The binder covers a mostly helical surface of a Pontibacillus tRNA methyltransferase, where aliphatic and aromatic side chains lie among lysine, glutamate and glutamine. The binder is a nanobody, and the target sequence may be just one domain of the enzyme. All structures and binding changes described here are computed predictions, not laboratory observations.

Target: MKKVISQVVKQKIRNLSVHDLLEQSREFNVPLTKSQATEIVAFLKNSNLNPLDEKDRMKALKKLAQITDPKTAQKVNKIFQEMIKENGLSHWF

Starting nanobody: QLQLVESGGGLVQAGGSMRLSCAASRNIELDPVGWHRQAPGKQRELVAKILLGATDYADSVKGRFTISRDNTKNTVYLQMNSLKVEDTAVYYCAALDLLFLRLYWGQGTQVTVSS

Modelled complex:
């Protein structure tokens, strides 16, 4: 299941648009400019990161802080941790 | 931006069959989809789930329920056979966007199994 999830996430990143990211950023109350979203999408598509891997997640959060600011990166990390803990990923897998 | 609409619920005699449908507003081929149910006074429980070709079921429904998907219609189905009174519940479709970790729920469809 984890290998399938990683492959699915990579496929979703390949199909990710700037428009989609901006829509999701507003829904999560993580405001991004179009320029910031463009840089984030480019980074994700050019990297081979697994966001479930701790080292890869830390690299992505550092890049997010550089593109935006440390407060935004901290908010995104908190959202990620809460979704993992509260949603019980094993429940869905 | 994902809307899920369940249909196909209603009243059925014990031992009967019923098929539920979950229609999605976009392609959900890459989203885990699950059927959950909540009987009165009970906690919501996962009944069946599907991701790509992989399926899984709660022990209470194994051999009786089958989850399937038609990606051309953006629809996930739950075929329920050999229904029992204890299967009476509101059935909810849920989908998880693995990229953004967003969980989307339908509004539910009532299934009532009478003896």

Residues are numbered sequentially along each chain, not by an antibody scheme. Mutations are always in the nanobody, whose binding loops are CDR1, CDR2 and CDR3. Each design is built on and compared with the running best, initially the starting nanobody.

What does Leu96Phe do in CDR3?

Prediction: Binding is essentially unchanged in the model, so Leu96 stays. Leucine rests against target Trp92. The larger ring also reaches Asn87 and Leu89, but the added contact brings no advantage.

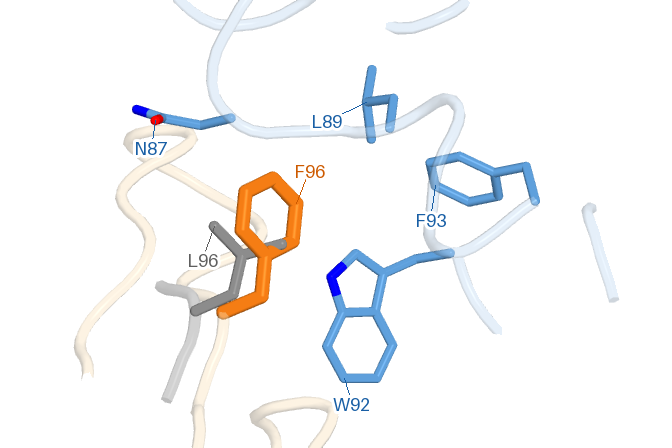
Leu96Phe is shown with the old side chain gray, the new one orange, and target Asn87, Leu89, Trp92 and Phe93 blue. In every panel, a dashed line is a polar contact in that particular model; the description keeps to bonds found in a majority of the models.

How does Arg102Pro in CDR3 fare?

Prediction: It is inferior by the score and is dropped. Arginine hydrogen-bonds to target Gln24, forms a salt bridge with Glu27 and lies against Phe28. Proline only grazes the target, and new contacts from its neighbors to target Asn87 apparently cannot compensate.

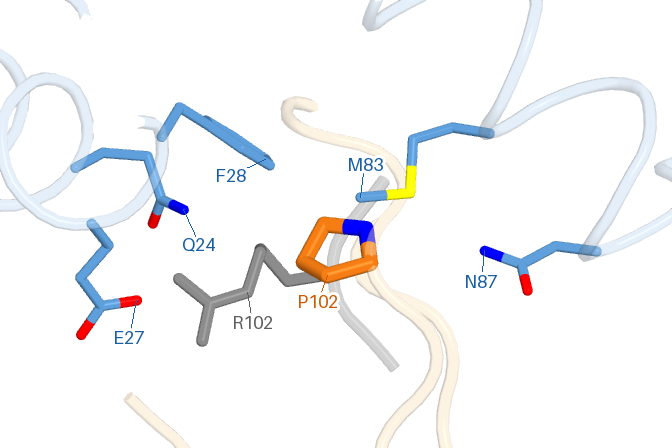
Arg102Pro appears with target Gln24, Glu27 and Phe28.

What follows from Leu99Phe, also in CDR3?

Prediction: The design is far less likely to bind, by the model, and Leu99 remains. Leucine fits against target Lys12 and Leu16. The ring may be too bulky, but the mutant cannot be placed reliably, so contacts cannot confirm this.

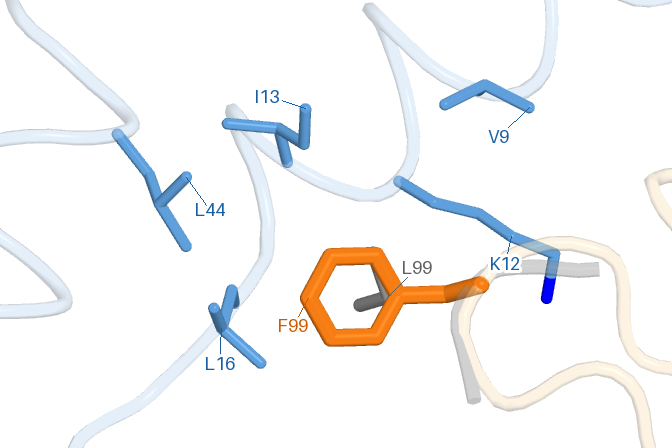
Leu99Phe is drawn with target Val9, Lys12, Ile13 and Leu16.

Does Leu103Ile in CDR3 make a difference?

Prediction: Computed binding holds steady, and leucine is retained. Isoleucine branches nearer the backbone and only brushes target Trp92, which leucine packs against. Binder Leu101 also loses target Ile84, so both contacts seem dispensable here.

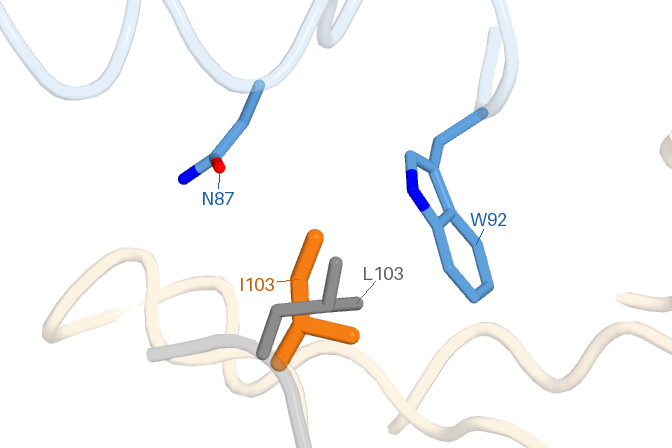
Leu103Ile is pictured with target Asn87 and Trp92.

What about Asp31Leu in CDR1?

Prediction: The design is level by the score and is not adopted. Leucine cannot form aspartate's salt bridge to target Lys12, and binder Leu30 also slips off that lysine. The bridge appears to contribute little.

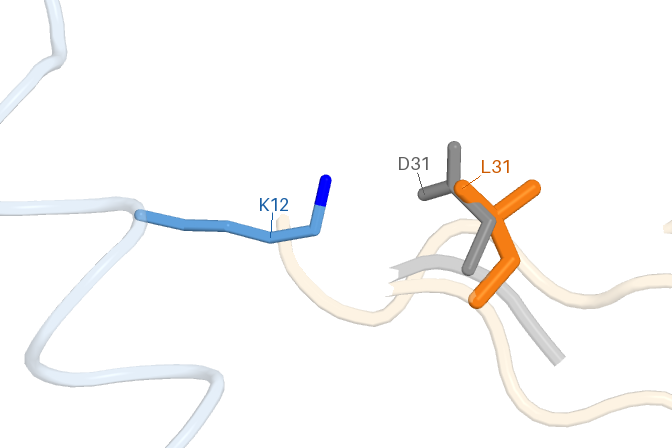
Asp31Leu is shown with target Lys12.

How do the CDR3 mutations Ala95Trp/Arg102Ile perform together?

Prediction: Modelled binding is sharply reduced, and both are discarded. Isoleucine keeps contact with target Phe28 but gives up arginine's polar links to Gln24 and Glu27. Position 95 has no steady target contact either way, though tryptophan might disturb the loop. The two effects cannot be separated.

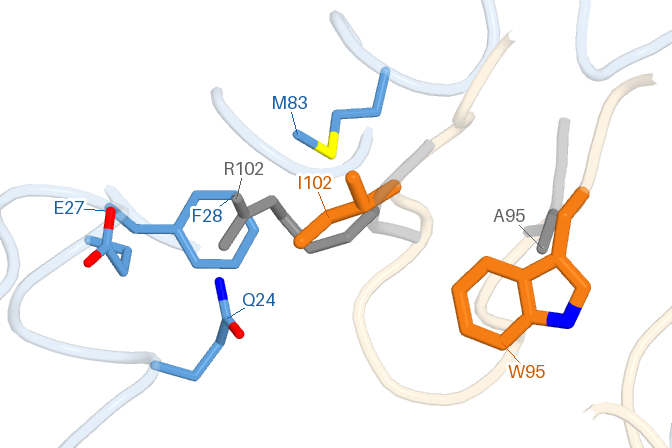
Ala95Trp/Arg102Ile appears with target Gln24, Glu27, Phe28 and Met83.

What happens with Ala54Val/Arg102Lys, in CDR2 and CDR3?

Prediction: This design is superior by the score and becomes the running best. Alanine hardly reaches target Met1, whereas the larger valine packs against Met1 and Val4. Lysine, positive like arginine, preserves the hydrogen bond to target Gln24, the salt bridge to Glu27 and the contact with Phe28. The added hydrophobic packing may explain the gain, but neither mutation is tested alone.

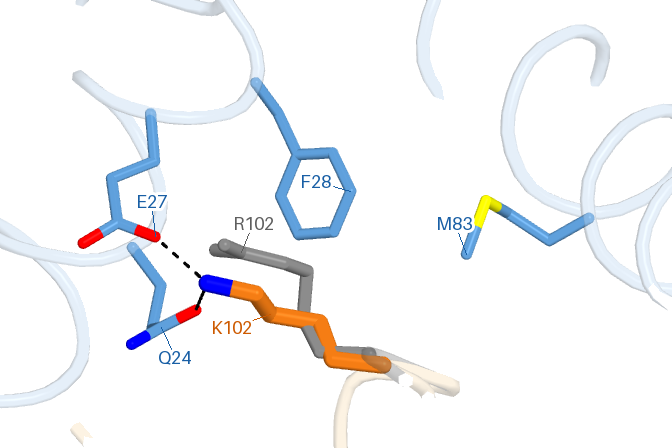
Arg102Lys is drawn with target Gln24, Glu27 and Phe28.

Does Leu30Met in CDR1 change anything?

Prediction: The design is about as likely to bind, by the model, so Leu30 stays. Both hydrophobic side chains lie against target Val8 and Gln11.

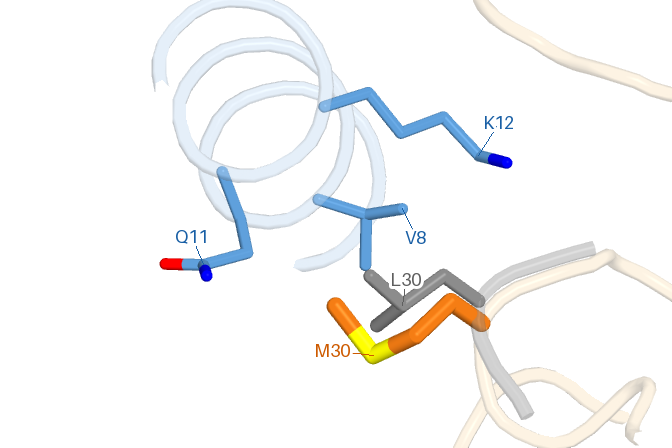
Leu30Met is pictured with target Val8, Gln11 and Lys12.

How does Asp31Ile in CDR1 compare?

Prediction: Expected binding is unchanged, and aspartate remains. Isoleucine makes no steady target contact, and the salt bridges from binder positions 31 and 97 to target Lys12 both disappear. Either they matter little, or a new hydrogen bond from binder Lys49 to the backbone of target Trp92 offsets them.

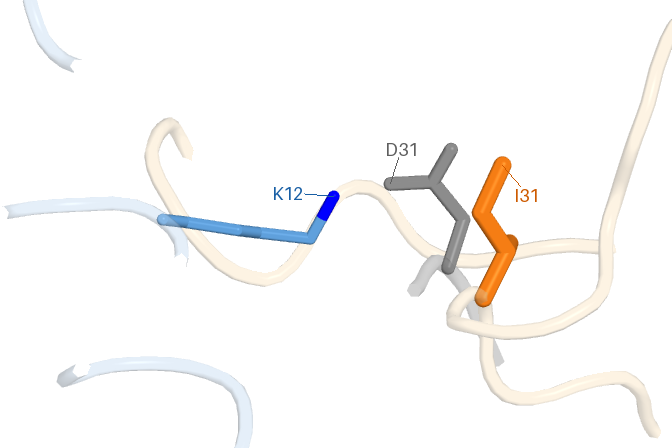
Asp31Ile appears with target Lys12.

What is the effect of Leu52Arg in CDR2?

Prediction: Computed binding is improved, and Arg52 is carried forward. Arginine keeps leucine's contacts with target Val4 and Val8 and adds a hydrogen bond to Gln11. Its long stem probably does the hydrophobic work while its tip finds a polar partner. Binder Leu30 also regains contact with target Lys12.

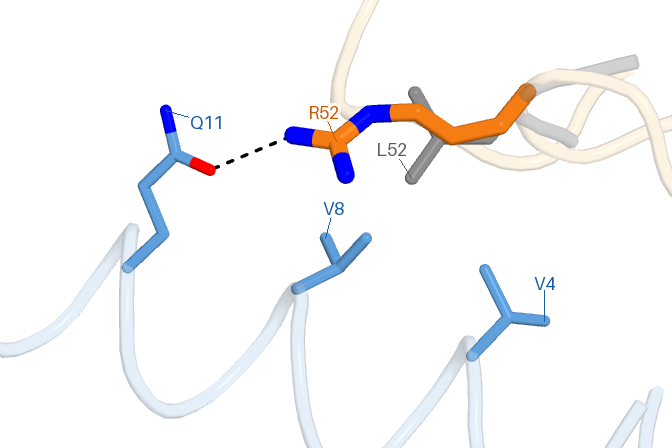
Leu52Arg is shown with target Val4, Val8 and Gln11.

Where does Leu99Asn in CDR3 lead?

Prediction: The design is far inferior by the score and is set aside. Asparagine trades packing against target Lys12 and Leu16 for a hydrogen bond to Lys12. Binder Asp31 and Asp97 lose their salt bridges too, but Asp31Ile tolerates that, so lost hydrophobic packing is the likelier cause. Given the phenylalanine result, shape seems to matter as well.

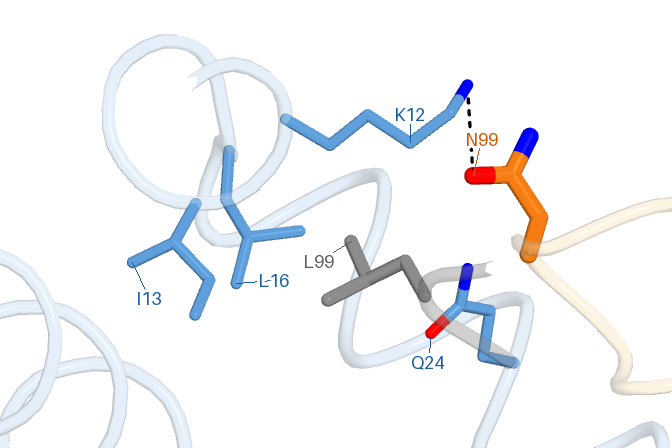
Leu99Asn is drawn with target Lys12, Ile13, Leu16 and Gln24.

What comes of Val33Ala/Asp97Ile, in CDR1 and CDR3?

Prediction: By the model, the design is much less likely to bind, and neither mutation is kept. Position 33 only skims target Trp92 before and after. Isoleucine removes the salt bridge to target Lys12, and binder Phe100 loses target Leu16. Since that bridge is expendable in Asp31Ile, the contacts do not fully explain the drop. Either mutation might alter loop shape.

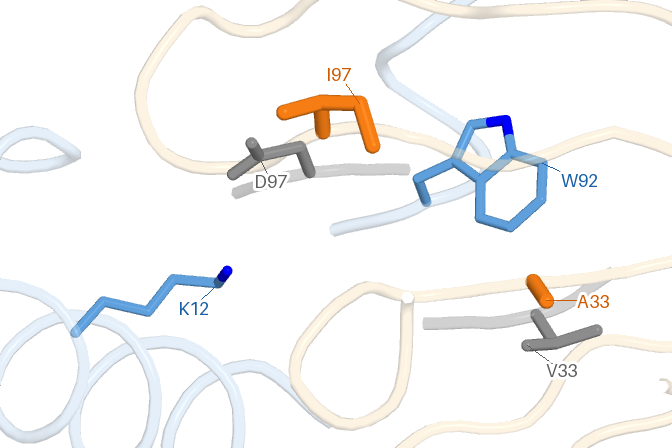
Val33Ala/Asp97Ile appears with target Lys12 and Trp92.

How does CDR3 respond to Leu101Lys?

Prediction: Modelled binding is greatly reduced, so Leu101 stays. Leucine nestles among target Phe80, Met83, Ile84 and Leu89, while lysine holds only Met83 and Leu89. Placing a charge in this oily patch is probably costly.

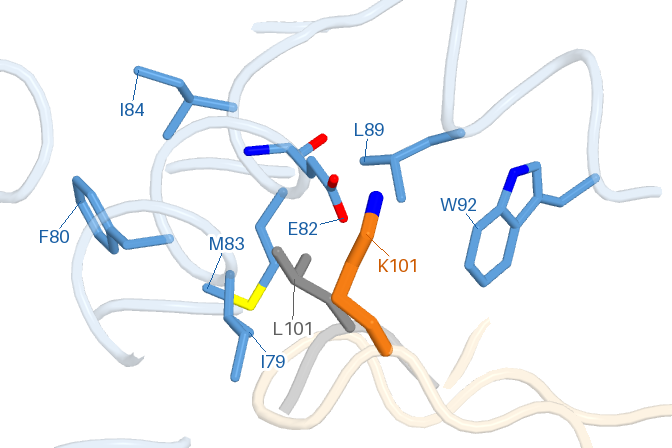
Leu101Lys is pictured with target Phe80, Met83, Ile84 and Leu89.

What does Leu30Gly/Val54Ser do across CDR1 and CDR2?

Prediction: By the score the pair is far inferior, and it is dropped. Glycine has no side chain to replace leucine's packing against target Val8, Gln11 and Lys12. Serine keeps target Met1 but loses Val4. Both mutations remove hydrophobic surface, and either could be responsible.

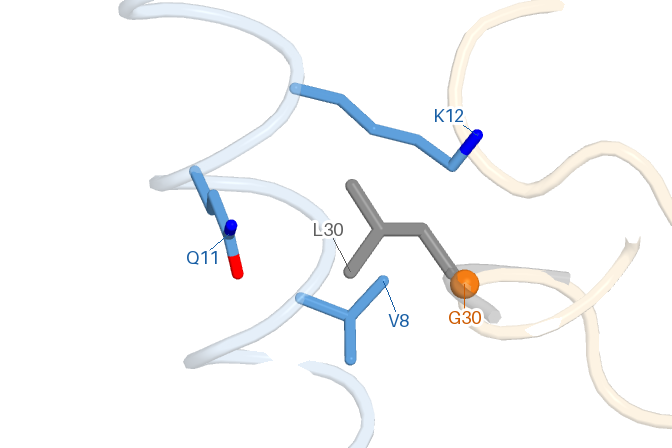
Leu30Gly is shown with target Val8, Gln11 and Lys12.

And Leu101Phe in CDR3?

Prediction: Expected binding is reduced, leaving leucine in place. Phenylalanine keeps all of leucine's partners and adds target Phe93, so the contacts do not explain the loss. The patch may accept a ring better than a charge yet still prefer leucine's shape.

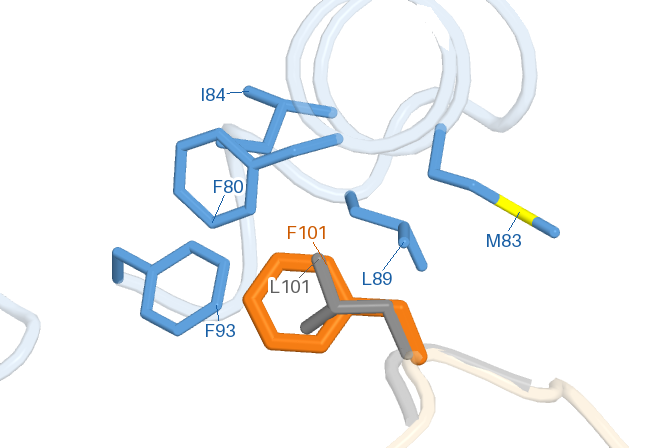
Leu101Phe is drawn with target Phe80, Met83, Ile84, Leu89 and Phe93.

How does Pro32Met in CDR1 turn out?

Prediction: It is more likely to bind, by the model, and becomes the running best. Methionine retains proline's contact with target Trp92 and extends to Ile5, plausibly linking two hydrophobic parts of the surface. Binder Leu96 gains target Phe93, while binder Asp31 loses its salt bridge.

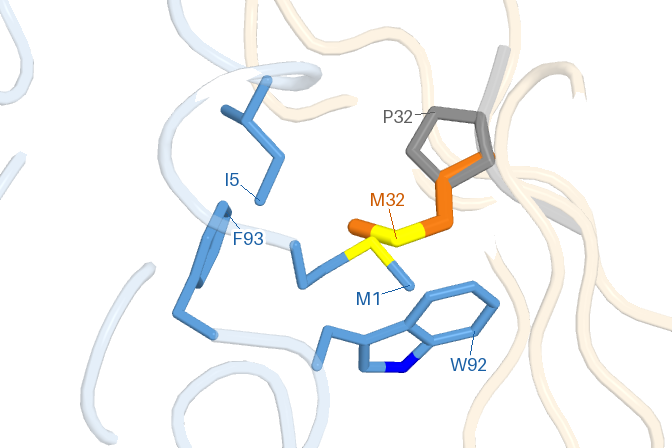
Pro32Met appears with target Met1, Ile5, Trp92 and Phe93.

What results from Leu98Gly in CDR3?

Prediction: Computed binding is reduced, and Leu98 is retained. Leucine packs against target Ile5, Val8 and Phe93, whereas glycine merely grazes Val9 and Lys12. Binder Leu99 also loses target Leu16, suggesting a looser loop as well as a gap.

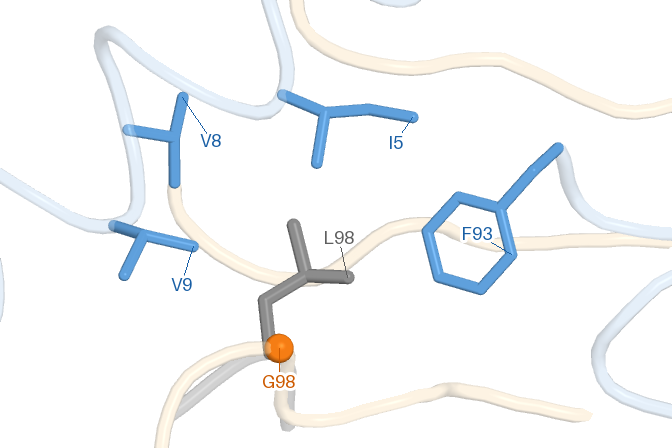
Leu98Gly is pictured with target Ile5, Val8, Val9 and Phe93.

Does Phe100Asn in CDR3 matter?

Prediction: The design is inferior by the score, so Phe100 stays. The ring spans target Leu16, Leu21, Gln24 and Phe28. Asparagine makes only glancing contacts and is probably too small and polar for this largely hydrophobic site.

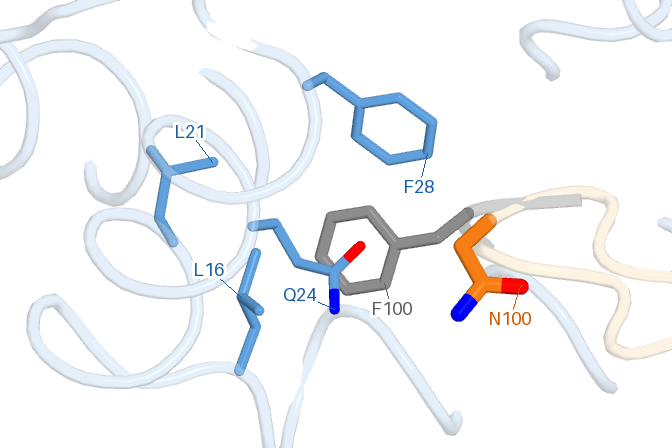
Phe100Asn is shown with target Leu16, Leu21, Gln24 and Phe28.

How does Leu30Met/Leu103Met, in CDR1 and CDR3, compare?

Prediction: Modelled binding is about the same, and both leucines remain. Met30 reproduces the contacts with target Val8, Gln11 and Lys12. Met103 keeps target Trp92 and adds Asn87 and Leu89, which, as with Leu96Phe, brings no evident benefit.

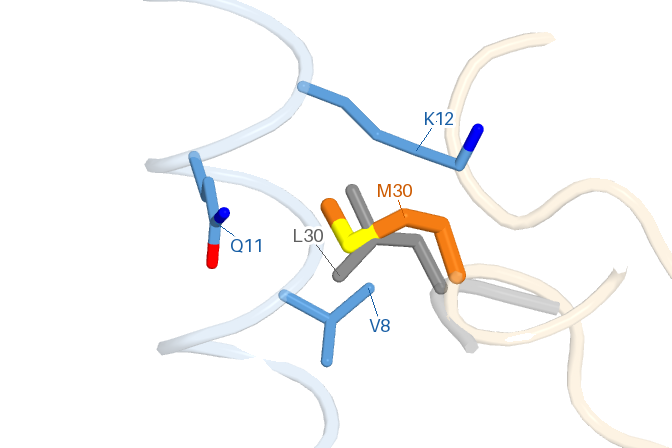
Leu30Met is drawn with target Val8, Gln11 and Lys12.

The overall best design carries Pro32Met/Leu52Arg/Ala54Val/Arg102Lys. It is far superior to the starting nanobody by the score, and its interface is predicted with confidence.

Final nanobody: QLQLVESGGGLVQAGGSMRLSCAASRNIELDMVGWHRQAPGKQRELVAKILRGVTDYADSVKGRFTISRDNTKNTVYLQMNSLKVEDTAVYYCAALDLLFLKLYWGQGTQVTVSS

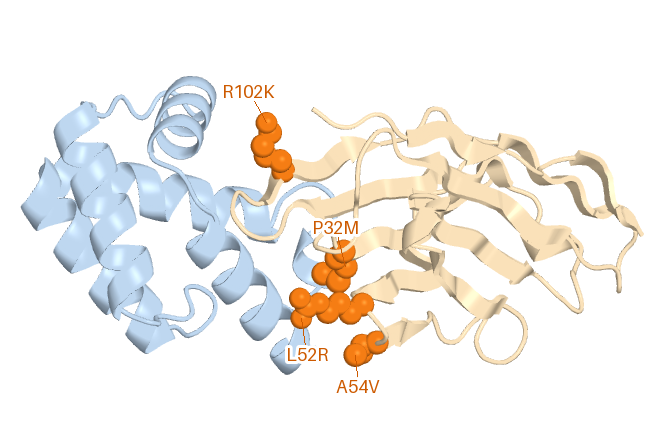
The final complex shows the target in pale blue, the binder in pale orange and the mutated side chains as orange spheres.

What does this target want from a binder?

The predictions favor a hydrophobic CDR3 core: Leu98 against target Ile5, Val8 and Phe93, Leu99 against target Lys12 and Leu16, Phe100 between target Leu16 and Phe28, and Leu101 against target Phe80 and Met83. Beside it, they favor a long positive side chain at binder position 102, facing target Glu27.

In the other loops, the model prefers methionine at 32 to span target Ile5 and Trp92, and arginine at 52 to combine packing with a hydrogen bond to target Gln11. Leucine and methionine serve equally at 30, while support for valine at 54 comes only from paired mutations.

The predictions argue against shrinking the core or making it polar, against phenylalanine at 99 or 101, and against proline at 102. Ala95Trp, Val33Ala and Asp97Ile warrant caution, though none is tested alone. Binder Asp31 appears replaceable, and extra contact from positions 96 and 103 offers no predicted gain.